# Side-chain changes in a minibinder designed against a bacterial DUF4065 domain-containing protein

Target sequence: MSTAVPPSTIKISGPLTRGDLLLLLYWFSDTNRVPEVVGIQGLSRLTRLSLILGDELGLRRTIDPFFEYHRTPAGGIASADVWSELLALRAYQVLKPLPSDEPMPPEEIEERRYLLEHHIPAHERSHYPLPTYFERDVLTNKGTFFAAKREDQTIQRWIAVFKTTPELNQLPLSDLTARALPLLGAHAAR

Starting minibinder, 64 residues: FEITIEQLVKIYKFLKDEDAFDDDDDDDEDDKEVKELLEHIGFGELLNLFKENHPVIQDELRKQ

The predicted pose of the binder on its target:
Amino acid sequence: MSTAVPPSTIKISGPLTRGDLLLLLYWFSDTNRVPEVVGIQGLSRLTRLSLILGDELGLRRTIDPFFEYHRTPAGGIASADVWSELLALRAYQVLKPLPSDEPMPPEEIEERRYLLEHHIPAHERSHYPLPTYFERDVLTNKGTFFAAKREDQTIQRWIAVFKTTPELNQLPLSDLTARALPLLGAHAAR
Amino acid sequence: FEITIEQLVKIYKFLKDEDAFDDDDDDDEDDKEVKELLEHIGFGELLNLFKENHPVIQDELRKQ
């Protein structure tokens, strides 16, 4: 642990990170931008939103590291990186899940199982939950503090793109998948 | 702008507290210091710092 010399100070740089992208997706997720109701239901939806808006903003090329995405055998889109970042946002109580008795949809289950089998080491799998219910994550008071501050630091062109989040978040998952699939692999049409 | 590892650990402890942003402003000097630092640091950067410094943070927590 202490065999390496730790740095005495850490320089704060301030650039947008992939965690900030998720924070802003949650902040813009409701049409009315009411903090107590802004939220995204499920990892599969969050994954597709992060890919769509991350691509639109050019962040897949400028944030290092950005999220890695995979096409699943069932035709879905999954990312262990997005799942890990979501869990971090929950762990620091930036997000909280609202209670739900809605069963988790098959797509959500399939994508999480795919990640557990192929992209998450066996010794880490206990850290990645398979909940029974389809939870919606919402911003906490702590989350709104950081999100509002981050919005103030974000350039106006990016704000315009983030403002499309509510319309995207209202689409069926199948429509989000259709929009996101062409973006896998970062292929530009000629 | 720079922070020390001790300051990063204070921020970590503050953010793990479920009541960190309650309206009680009678916080001790450490909480006041953290709130001032948070005016300059975005959450995404904090997450990266926590990941990058996880072993050092855990060592410092064990000393306390």

The target site included an N-terminal loop around Ile10 and Ile12, which met the binder's own N-terminus. It also had a largely hydrophobic patch formed by Leu89, Tyr92, Val94, Phe145 and Phe146, bordered by charged residues such as Glu85, Lys142 and Lys149.

All structures and rankings here were computed, not measured in an assay. Each trial changed the binder and was compared with the parent sequence, meaning the best design up to that point.

## Trial 1: p.Phe21Leu

Binder Phe21, in a loop, packed against target Lys142 and Phe145. With leucine there, the design ranked about level with the parent sequence, which was retained. Leu21 touched the same residues, suggesting that the contact did not require an aromatic ring.

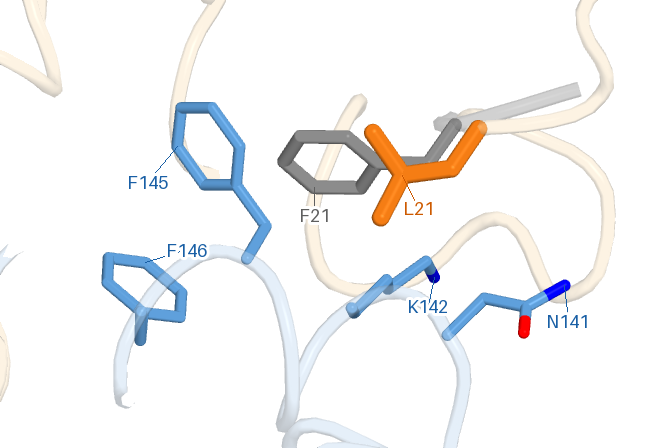
The p.Phe21Leu change near target Lys142, Phe145 and Phe146, with the old side chain gray, the new one orange and target residues blue. In every panel, a dashed line is a polar contact in that particular model; the text follows the consensus of the predictions, so the two can differ.

## Trial 2: p.Phe21Tyr and p.Phe50Glu

Tyrosine added a hydroxyl to the same loop ring, while glutamate replaced Phe50, which lay against target Tyr92 from helix 3. The pair ranked lower and was dropped. No reliable pose emerged. Trading a hydrophobic contact for a charge may have hurt, but the two effects could not be separated.

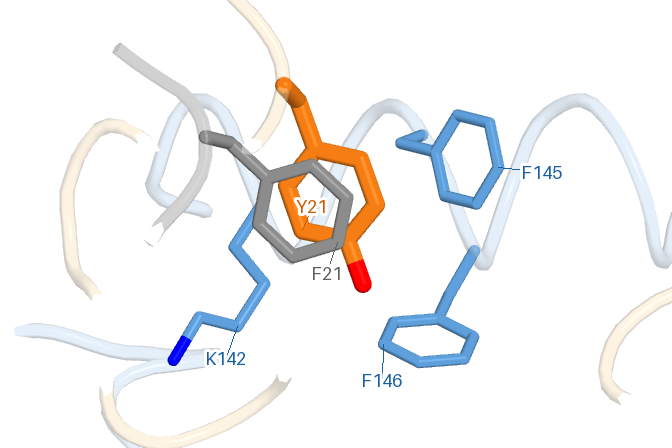
The p.Phe21Tyr change beside target Lys142, Phe145 and Phe146.

## Trial 3: p.Glu2Asp and p.Phe43Glu

Binder Glu2 hydrogen-bonded to target Thr9 and rested along Thr9 to Lys11. Phe43, in helix 3, sat among target Leu89, Tyr92, Val94 and Phe146. This variant also ranked lower, and its placement was uncertain. Burying a carboxylate in that hydrophobic pocket was a plausible cause, although the shorter Asp2 could have contributed.

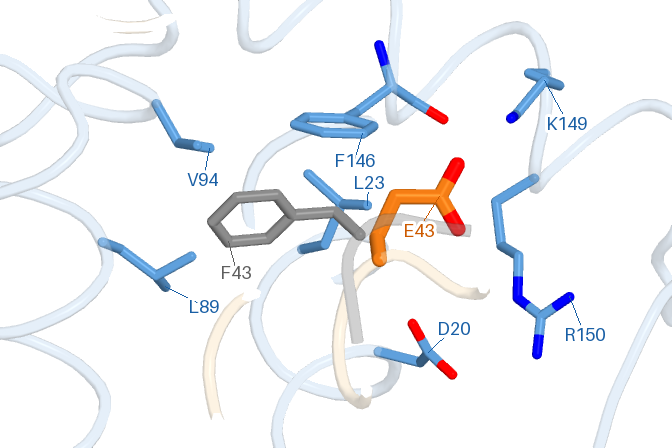
The p.Phe43Glu change with target residues including Leu89, Val94 and Phe146.

## Trial 4: p.Asn53Tyr

Asn53, in binder helix 3, only grazed target Ile10. Tyrosine ranked higher, and this design became the parent sequence. The ring packed on target Pro7 and Ile10, probably covering nonpolar surface that the small amide could not. Binder Leu8 and Val56 also reached that target loop, while Lys16 and Asp17 lost hydrogen bonds elsewhere.

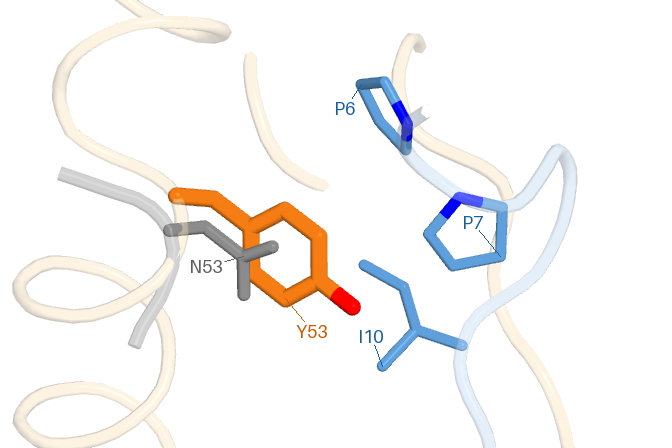
The p.Asn53Tyr change near target Pro6, Pro7 and Ile10.

## Trial 5: p.Phe43Lys and p.Glu45Gln

Lysine replaced the pocket-filling Phe43. Glutamine replaced Glu45, a helix 3 residue that packed on target Ile12 and hydrogen-bonded to Ser13 and Gly14. The design ranked far lower and was discarded, with no dependable pose. A charge of either sign may have been ill suited to the pocket, though neither was tested alone.

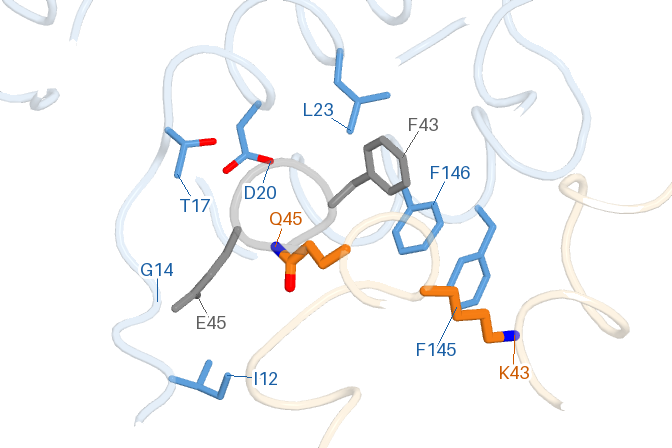
The p.Phe43Lys and p.Glu45Gln variant laid onto the earlier design's pose, near target Ile12, Gly14, Asp20 and Phe146.

## Trial 6: p.Phe50Arg

Here arginine alone replaced binder Phe50, the ring lying against target Tyr92. The result ranked far below the parent sequence, and the complex could not be modelled with confidence. The position probably needed a hydrophobic side chain, whether to cover Tyr92 or to support the binder's fold.

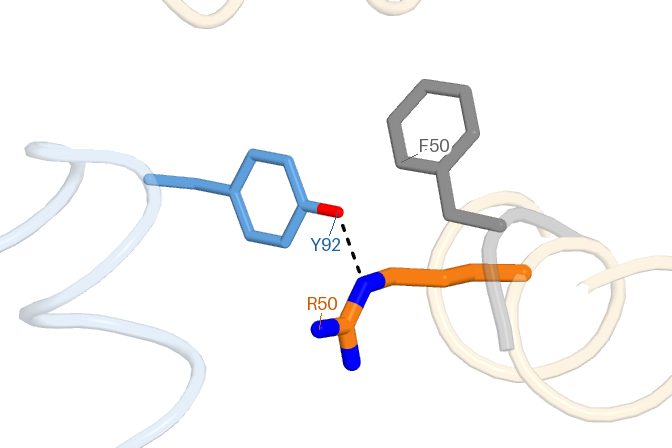
The p.Phe50Arg change next to target Tyr92.

## Trial 7: p.Tyr12Pro and p.Phe21Tyr

Binder Tyr12, in helix 1, also touched target Tyr92, while Phe21 leaned on target Lys142 and Phe145. Changing both gave a lower rank and no trustworthy pose. Proline lacks a backbone NH and could have disrupted the helix. However, Tyr21 had now appeared in two lower-ranking pairs and could not be cleared.

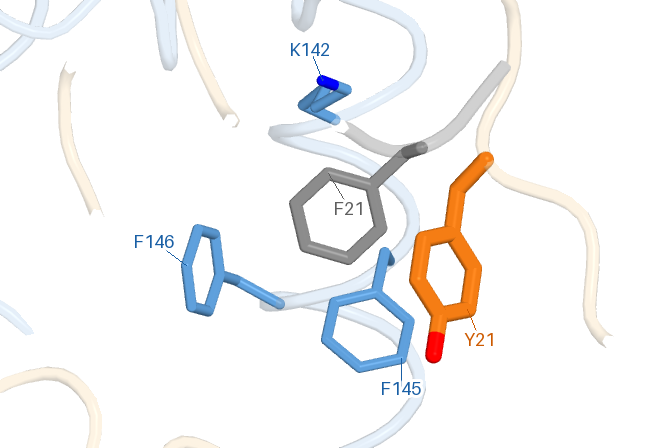
The p.Phe21Tyr change alongside target Lys142, Phe145 and Phe146.

## Trial 8: p.Leu15Met and p.Phe43Trp

Leu15, in binder helix 1, packed on target Phe146, and its backbone hydrogen-bonded to target Lys142. Phe43 occupied the hydrophobic pocket. Together the changes ranked far higher and were carried forward.

Met15 kept its predecessor's contacts and added packing on target Tyr92 and Lys142. Trp43 retained the pocket contacts, reached target Gly19 and Ala88, and hydrogen-bonded to Glu85. A flexible chain and a larger ring probably filled the patch more completely, but their individual shares were unknown.

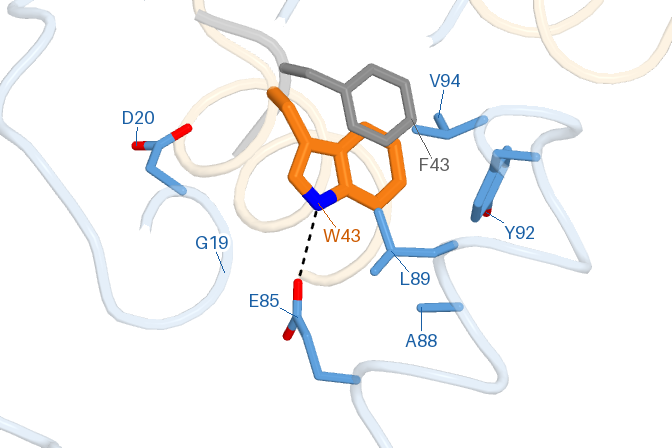
The p.Phe43Trp change among target Glu85, Ala88, Leu89, Tyr92 and Val94.

## Trial 9: p.Phe1Met and p.Asp22Phe

Binder Phe1 packed on target Ile12 and paired with it through a backbone hydrogen bond. Asp22, in a loop, had no persistent target contact. This design ranked far above the parent sequence and replaced it.

Met1 preserved both interactions with Ile12. Phe22 packed on target Lys142 and Phe145 and made a backbone hydrogen bond to Asn141, while binder Phe21 left Lys142. The added hydrophobic contact made Phe22 the likelier contributor, although no variant isolated it.

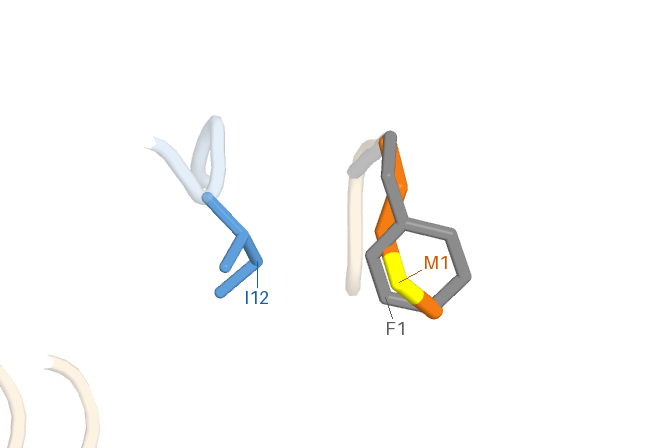
The p.Phe1Met change beside target Ile12.

## Trial 10: p.Glu52Met

Glu52, in binder helix 3, made no lasting contact with the target. Methionine left the rank essentially unchanged and was not adopted. It made no steady contact either, so its hydrophobic chain apparently had nothing to cover.

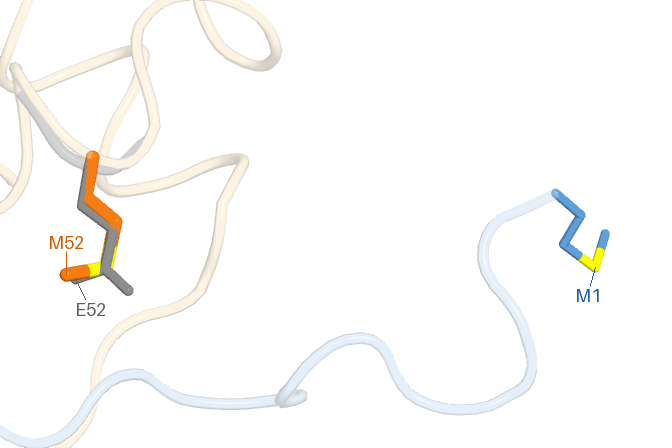
The p.Glu52Met change with the target's Met1.

## Trial 11: p.Tyr53Ile

In the parent sequence, binder Tyr53 packed on target Ile10. Isoleucine ranked lower, so tyrosine stayed. Ile53 still touched Ile10, and the contacts alone did not explain the drop. A broad ring may have covered the loop better than either isoleucine or the original asparagine.

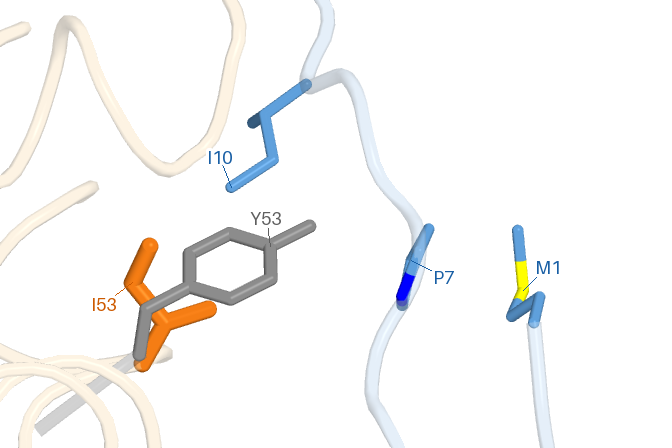
The p.Tyr53Ile change near target Met1, Pro7 and Ile10.

## Trial 12: p.Glu39Leu and p.Phe50Pro

Glu39, in binder helix 2, rested on target Phe145, and Phe50 on target Tyr92. The combination ranked far lower and was set aside. Leu39 merely brushed target Phe145 and Lys149, while Pro50 had no steady contact. Losing the ring and straining helix 3 was a likely cause, consistent with the earlier changes at position 50, though Leu39 may have played a part.

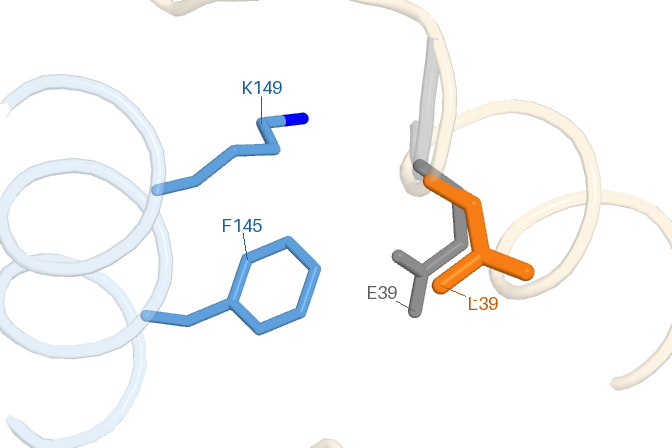
The p.Glu39Leu change near target Phe145 and Lys149.

## Trial 13: p.Leu46Pro and p.Glu52Lys

Both changes fell in binder helix 3, where Leu46 packed on target Phe146 and Glu52 had no regular partner. The variant ranked far beneath the parent sequence. Neither new residue held a target contact, and binder Leu38 lost its interactions with target Phe145 and Lys149. Proline distorting the helix was the more plausible explanation, but the charge reversal was not tested separately.

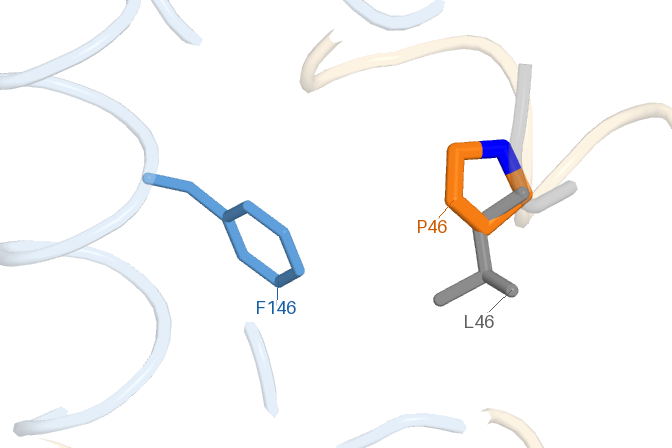
The p.Leu46Pro change beside target Phe146.

## Trial 14: p.Asp17Glu and p.Leu47Arg

The backbone of binder loop residue Asp17 hydrogen-bonded to target Lys142. Leu47, in helix 3, packed on target Ala88 and Tyr92. The pair ranked lower and was not kept.

Glu17 retained the backbone bond. Arg47 left target Tyr92 but formed a salt bridge with Glu85 and a hydrogen bond to Ser84. Meanwhile, binder Glu18, Ala20 and Phe22 each lost an interaction, so a disturbed loop may have outweighed the new polar contacts.

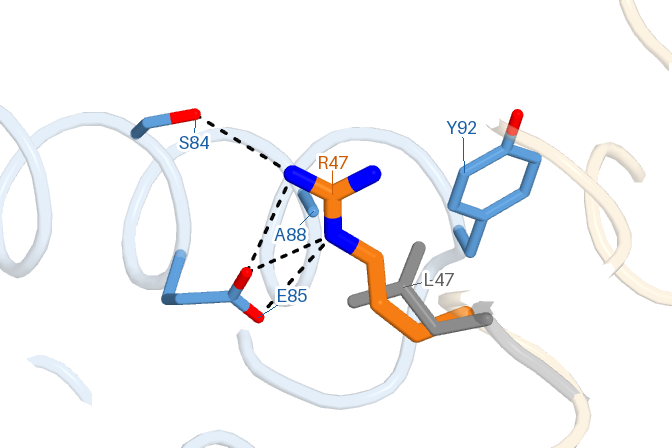
The p.Leu47Arg change near target Ser84, Glu85, Ala88 and Tyr92.

## Trial 15: p.Glu39Asp and p.Glu45Arg

Binder Glu39 touched target Phe145, while Glu45 lay along target Ser13 and Gly14 and hydrogen-bonded to the Gly14 backbone. The ranking scarcely moved, and the parent sequence stood. Asp39 made a backbone hydrogen bond to target Lys149. Arg45 packed on target Ile12 and Ser13 and bonded to the backbone of Lys11 and Ser13. Because a backbone offers both donors and acceptors, this loop may have accommodated either charge.

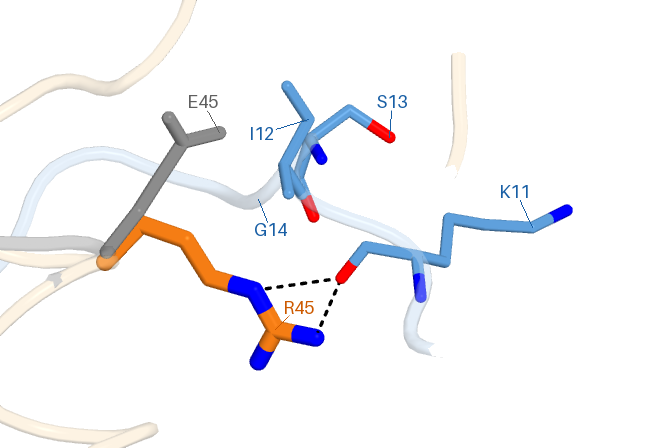
The p.Glu45Arg change along target Lys11, Ile12, Ser13 and Gly14.

## Trial 16: p.Asp17Glu

This time glutamate alone replaced binder Asp17, whose backbone bonded to target Lys142. The design ranked lower, leaving the parent sequence in place. That bond survived, but binder Glu18 lost its packing on target Gln93, and Ala20 and Phe22 lost backbone bonds to target Lys142 and Asn141.

The same losses had appeared in trial 14, so that drop could not be assigned to Arg47. The shorter aspartate probably helped hold the loop in shape.

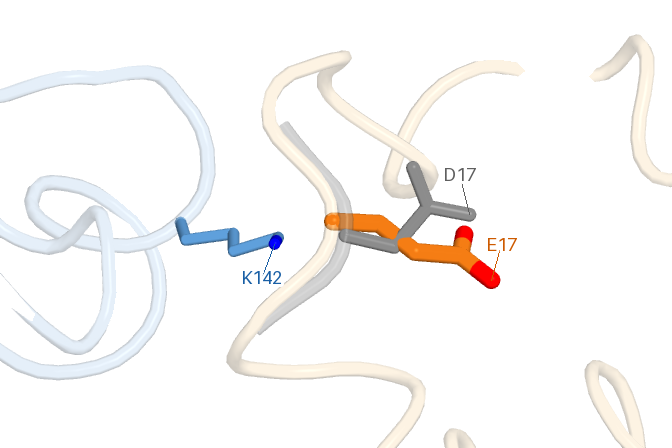
The p.Asp17Glu change next to target Lys142.

## The final design

The best design came from trial 9 and carried p.Phe1Met, p.Leu15Met, p.Asp22Phe, p.Phe43Trp and p.Asn53Tyr. It ranked far higher than the starting minibinder, and its interface was predicted with confidence.

Final sequence: MEITIEQLVKIYKFMKDEDAFFDDDDDDEDDKEVKELLEHIGWGELLNLFKEYHPVIQDELRKQ

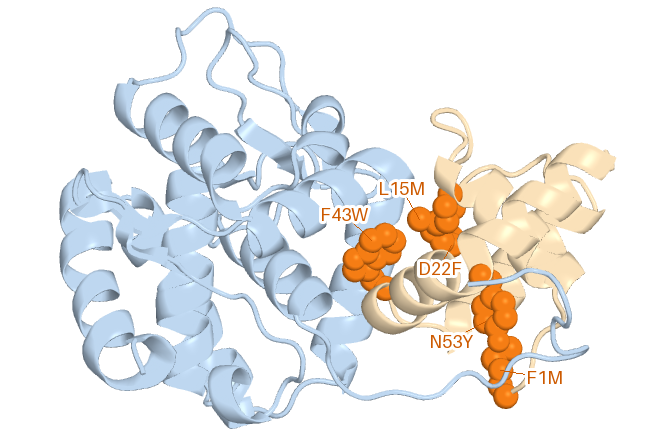
The whole final complex, with the target pale blue, the binder pale orange and side chains that differ from the start as orange spheres.

## What the predictions favored for this target

The predictions favored hydrophobic coverage of the patch around target Tyr92 and Phe146. Binder Trp43 filled the pocket, supported by Tyr12, Met15, Leu46, Leu47 and Phe50. Tryptophan at 43 and methionine at 15 ranked higher as a pair, although the tryptophan's hydrogen bond to target Glu85 did not persist in the final model.

At the edges, the models favored tyrosine at binder position 53 against target Ile10 and, together with Met1, phenylalanine at 22 against target Lys142 and Phe145. Binder residues 1 and 3 paired with the target's N-terminal loop through their backbones. Position 17 did better with aspartate than glutamate. Leucine at 21, methionine at 52, and aspartate at 39 combined with arginine at 45 made little difference.

The predictions argued against charges at binder positions 43 and 50 and prolines in the contacting helices, though only Arg50 was tested alone. Whether these preferences hold for real binding remained unknown.